# Shaping a minibinder against a Kocuria TetR-like protein

Let's begin with the surface the binder covered: a mostly helical face, with a stretch of hydrophobic side chains bordered by acidic residues on one side and arginines on another. It belonged to our target, a tetracyclin repressor-like C-terminal domain-containing protein from Kocuria.

Target sequence: MPGAPRAVRTGIREGIFHDVPANRIGASLCTGVHGWIAIEMHRPVLPGEDADAAYDRHVHALLRAWCTSTPLDA

Starting minibinder: LLINFDELSDEEKIIYLQQKIDIDFLNVLMKLFDDDDDDDDDDDDLEKKLKKAKEIYKFVLKYIDKLDGGEILERQLKRYFKFFLIIYNIIKNN

All the structures and binding effects here were computed, not measured, and could be mistaken.

The 94-residue binder met the target mainly through its third helix, and a long, aspartate-rich loop joined its first two helices. Each mutant was made from the best design up to that point, which I'll call the parent.

## 1. D36P/D41N/Y80F/I91Y

In the binder's loop, D36 and D41 grazed target R6. On helix 3, Y80 rested on target M1, V33 and I37, and I91 on A7 and I16.

Here's the takeaway: predicted binding held steady, and the parent stayed. F80 kept V33 and I37, while Y91 hydrogen-bonded to the target backbone at A7 and G11. Binder L46 and I87 lost target A7, so gains and losses may have cancelled.

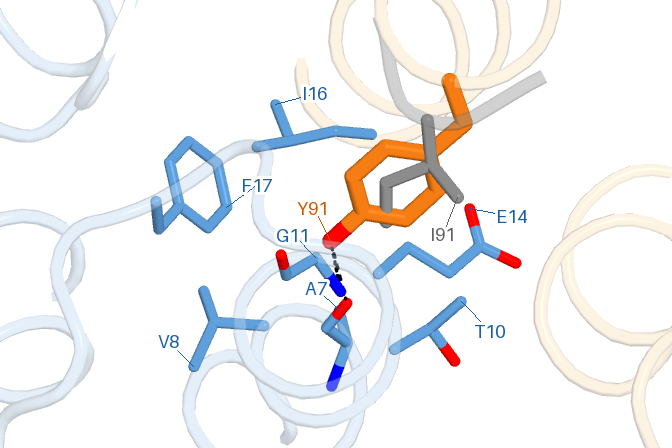
I91Y beside target A7, G11, I16 and F17, with the old side chain gray, the new one orange and target residues blue. In every panel, a dashed line is a polar contact in that particular model; the text goes by what most predictions agree on, which may be fewer bonds.

## 2. K78Q/R79F/F83Y/I87Y

On helix 3, K78 formed a salt bridge with target D52, and R79 with E40 and D52. Binder F83 lay against target residues including L29, V33 and V59, and I87 against A7, F17 and L63.

Bearing these substitutions, the binder was predicted to bind far less strongly, and they were dropped. No reliable pose emerged. Removing positive charges while crowding a hydrophobic patch with tyrosines plausibly hurt, but I can't single out one mutation.

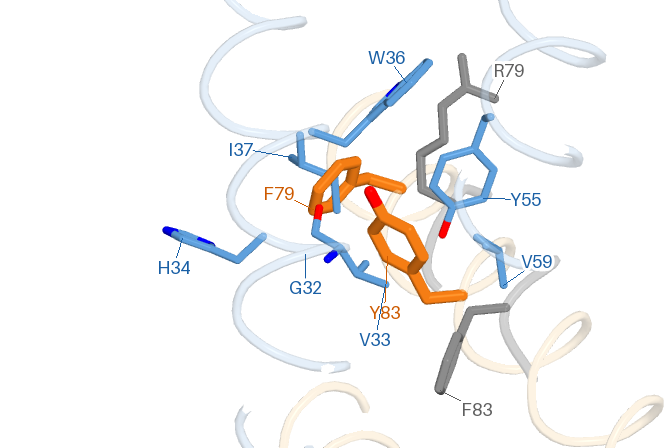
F83Y and R79F laid onto the parent's pose, near target V33, I37, Y55 and V59.

## 3. D40L

Binder D40 sat in the loop without any lasting target contact.

With D40L, the modelled complex was about as stable as before, so the parent stood. The leucine found no partner either, which probably left its hydrophobic surface unused.

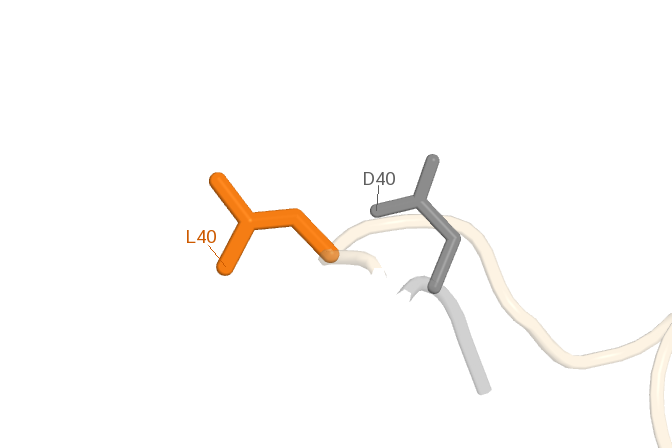
D40L, with no target residue near enough to draw.

## 4. D37E/Y80I/F83Q/I90W

Binder D37 was free of the target. Y80 and F83 covered the patch around target V33, and binder I90 touched target L63.

I'd call this set neutral for predicted binding, and it wasn't kept. I80 only skimmed the target and Q83 retained just V59, but W90 spread over F17, H60, L63, R64 and C67. Helix 1 gained contacts too, so new packing may have offset the loss of both rings.

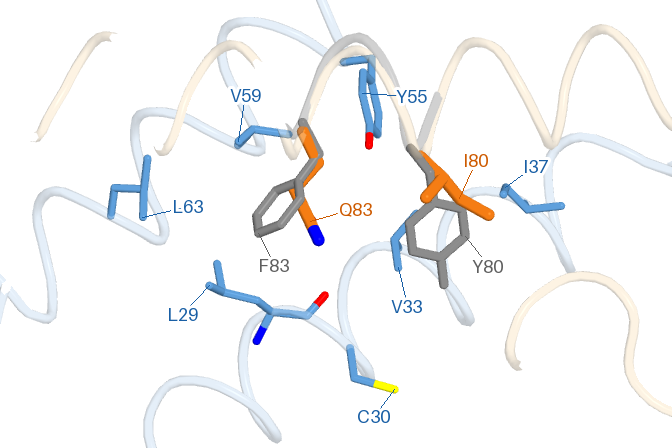
F83Q and Y80I near target L29, V33, I37 and V59.

## 5. K49R

K49, on the binder's second helix, had no regular partner on the target.

The takeaway for K49R was little change in expected binding, and the parent remained. The arginine lay against target R6, where repulsion between positive charges may have cancelled any benefit from packing.

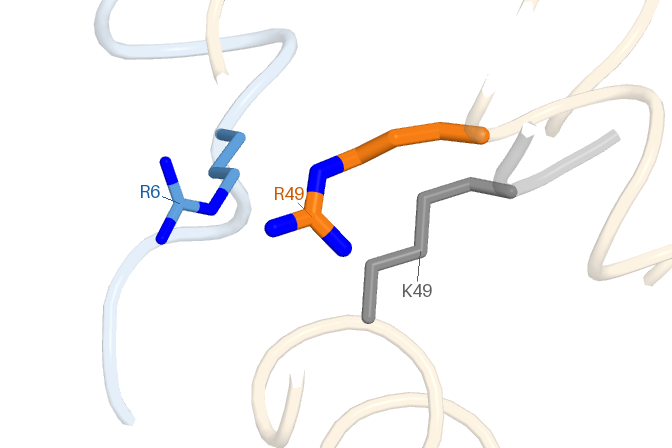
K49R beside target R6.

## 6. L46M/I90M

Binder L46, on helix 2, touched target A7, while I90, on helix 3, touched L63.

Carrying both methionines, the binder had about the same predicted affinity, and neither was retained. M46 added target T10, and M90 added I16, F17 and C67. However, binder I86 lost L63 and I87 lost F17, suggesting that packing was mostly redistributed.

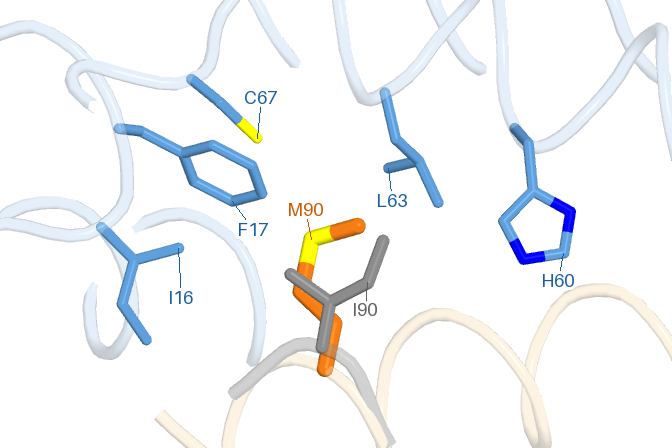
I90M among target I16, F17, L63 and C67.

## 7. D41Y

Back in the binder's loop, D41 only brushed target R6.

Once the binder acquired D41Y, the computed complex was about as stable as before, leaving the parent in place. An aromatic ring can stack on arginine, but this one merely brushed R6 too, perhaps because the loop was mobile.

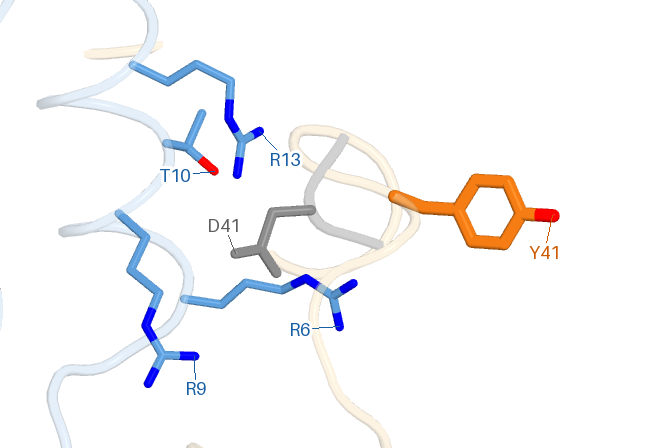
D41Y near target R6, R9, T10 and R13.

## 8. R79V

Binder R79 leaned on target I37 and Y55, made a backbone hydrogen bond to Y55, and formed salt bridges with E40 and D52.

I'd call R79V a loser for predicted binding, and it was discarded. Valine preserved the I37 and Y55 contacts, hydrogen bond included, but both salt bridges disappeared, and binder I86 lost target L63. Because this mutation came alone, it's our clearest suggestion that a long, positive side chain suited that acidic edge.

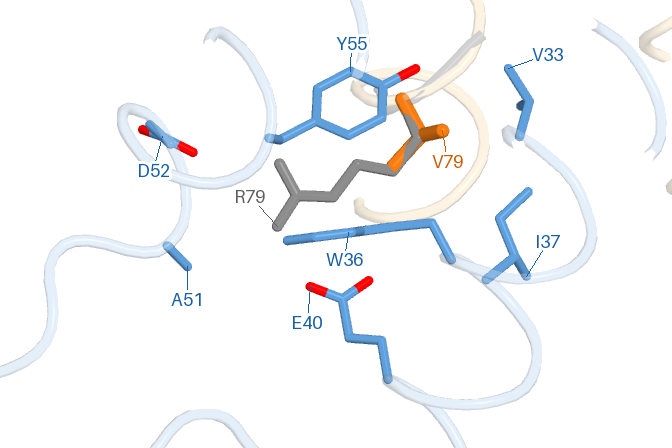
R79V near target I37, E40, D52 and Y55.

## 9. D34Q/R79Q/Y80S/F83I

In the binder's loop, D34 grazed target P2 and G3. Binder R79 held its salt bridges, while Y80 and F83 covered target V33 and its neighbours.

The takeaway here was that predicted binding deteriorated sharply, and the parent stayed. The mutant couldn't be placed on the target with confidence. My inference is that losing the charge and both rings together stripped away too much of helix 3's grip.

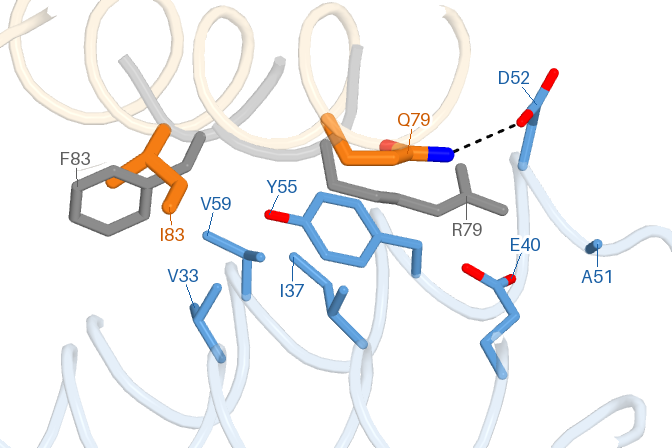
R79Q and F83I near target V33, E40, D52 and V59.

## 10. K49I

Binder K49, you'll recall, sat on helix 2 without a lasting target contact.

Bearing K49I, the binder was predicted to bind more strongly, and it became the parent. I49 itself hardly reached target P5, but the pose shifted. On helix 1, binder Q18, L29 and M30 met target M41, C30 and G26, respectively. Binder D43 moved away from the like-charged target E14, although L46 lost target A7 and K78 lost its salt bridge. The benefit was probably indirect, through a reseating that arginine at this position hadn't produced.

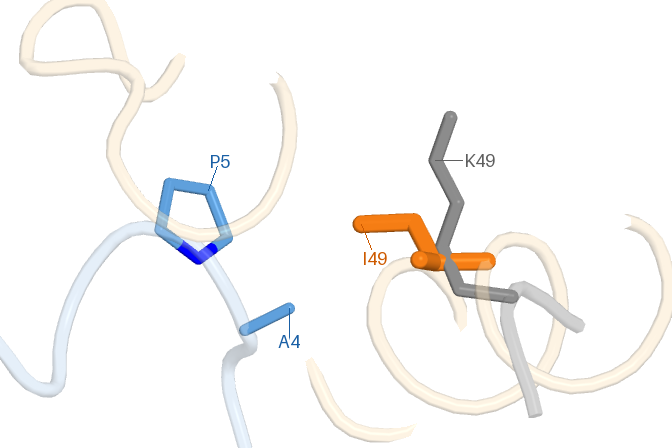
K49I near target A4 and P5, with the old binder laid onto the new pose.

## 11. V60Y/I72K

Binder V60, on helix 2, had no persistent target contact, while I72, on helix 3, rested on target M41.

With this pair, the modelled complex was more stable, and both mutations were carried forward. Y60 stayed off the target, but K72 kept the M41 packing and hydrogen-bonded to its backbone. The pose shifted again: binder E71 met target V45, and R75 gained a salt bridge and a hydrogen bond with target E40. Lysine's greasy stem and polar tip plausibly suited this spot, though neither mutation was tested alone.

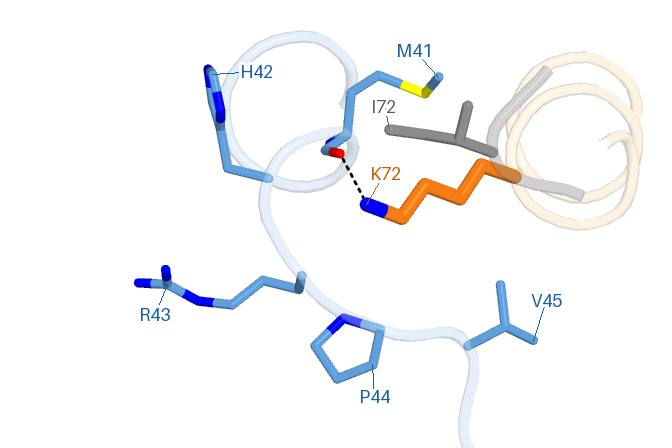
I72K beside target M41, H42 and V45.

## 12. D35E/D37N/D41A/F83H

In the binder's loop, D35 grazed target R9 and A22, D37 grazed R6, and D41 had no steady partner. Binder F83 sat on target L29, V33 and V59.

I'd call this set a heavy loser for predicted binding, and it was rejected. E35 reached target V8 and A22, but H83 lost target L29, and binder I91 lost F17. The more polar histidine may have suited the hydrophobic patch poorly. Still, glutamine had been tolerated there in different company, so I can't blame F83H alone.

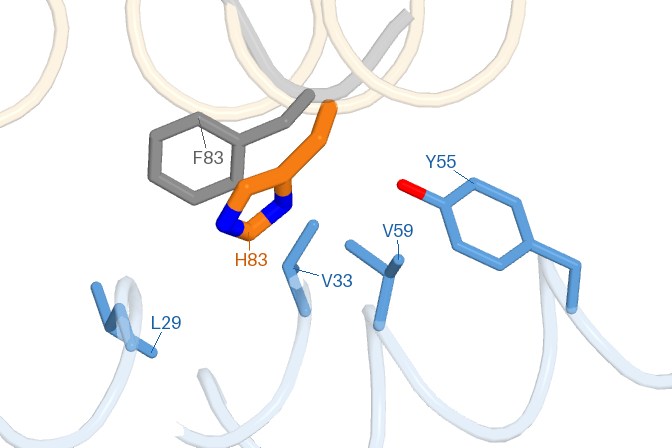
F83H among target L29, V33, Y55 and V59.

## 13. D41W/K78D

Binder D41 was free of the target, while K78, in this parent, again formed a salt bridge with target D52.

Here's the takeaway for D41W/K78D: computed binding held steady, and the parent was retained. W41 settled on target R6, whereas D78 made no lasting contact. Either the tryptophan compensated or the K78 bridge mattered little.

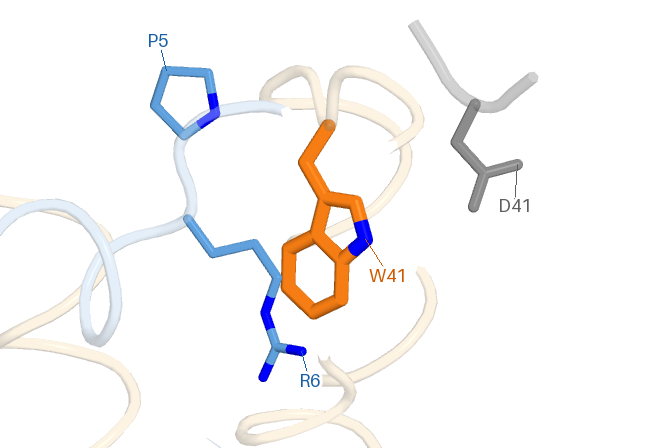
D41W near target P5 and R6, with the old binder laid onto the new pose.

## 14. D39M/I91Y

Binder D39 skimmed target G3 and A4 from the loop, and I91 now lay against A7 and F17.

With these substitutions, the binder's expected strength was essentially unchanged, and neither was kept. M39 found no partner, and Y91 met target V8 and I16. The pose shifted, giving helix 1 new contacts but pulling binder I90 off target L63, apparently an even trade.

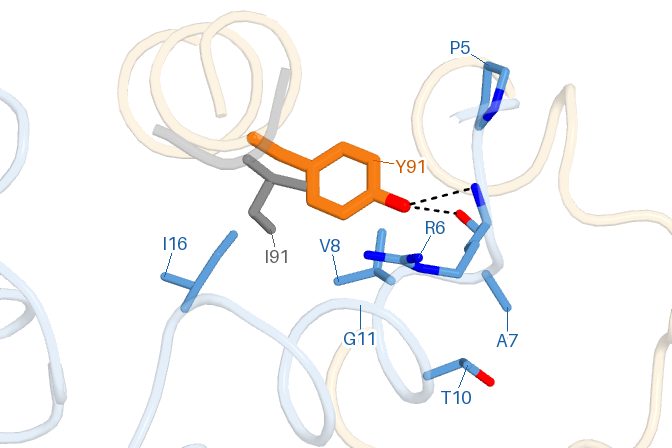
I91Y near target A7, V8 and I16.

## 15. D34E

The binder's loop residue D34 lightly touched target R6 and R9.

Given D34E, the predicted complex was about as stable as before, so the parent stood. E34 only grazed R9. Keeping the charge at such a marginal contact presumably changed little.

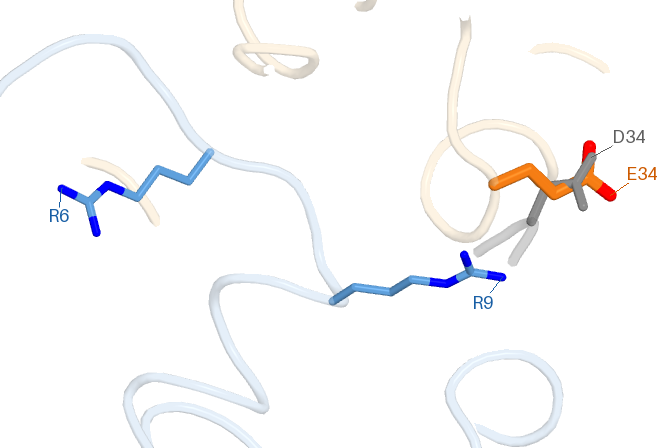
D34E near target R6 and R9.

## 16. D41S/D65K/I90L/N94H

Binder D41, in the loop, and D65, on helix 2, had no steady target partners. I90 touched target L63, and the binder's terminal N94 touched I16.

I'd call this set a winner for predicted binding, and it became the parent. L90 kept target L63 and added I16 and F17, while H94 lay against E14 and I16. Fuller coverage of that patch may have helped, although methionine and tryptophan at position 90 had also broadened contact without a net gain. S41 and K65 stayed off the target but made the binder less negative, so the credit remained uncertain.

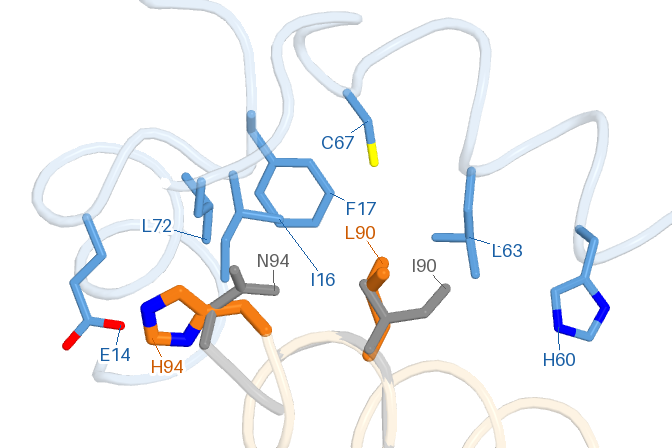
I90L and N94H near target E14, I16, F17 and L63.

## What this target wanted

The best design overall carried D41S/K49I/V60Y/D65K/I72K/I90L/N94H. It was predicted to bind far better than the start, with a confidently modelled interface.

Final sequence: LLINFDELSDEEKIIYLQQKIDIDFLNVLMKLFDDDDDDDSDDDDLEKILKKAKEIYKFYLKYIKKLDGGEKLERQLKRYFKFFLIIYNLIKNH

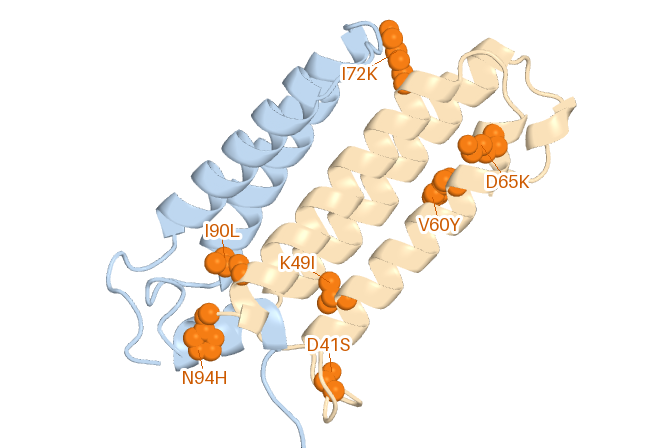
The final complex, with the target pale blue, the binder pale orange and side chains that differ from the start as orange spheres.

The predictions favored a third helix matched to the chemistry beneath it. Near the acidic edge, that meant long, positive side chains: binder K72 at target M41, R75 at E40, and, best supported, R79 between E40 and D52. In the middle, they favored aromatic Y80 and F83 over the patch formed by target L29, V33, I37 and V59. Farther along, hydrophobic I86, I87, L90 and I91 covered target V59, L63, I16 and F17, with binder H94 alongside. Helix 1 added packing through binder L26, L29, M30 and F33, and isoleucine was preferred to a positive residue at binder position 49.

The predictions argued against removing the charge of binder R79. They also urged caution at F83, which was replaced in every severe loss, though never alone. Mutations confined to the acidic loop offered no predicted gain, and neither did extra contacts that came at their neighbours' expense.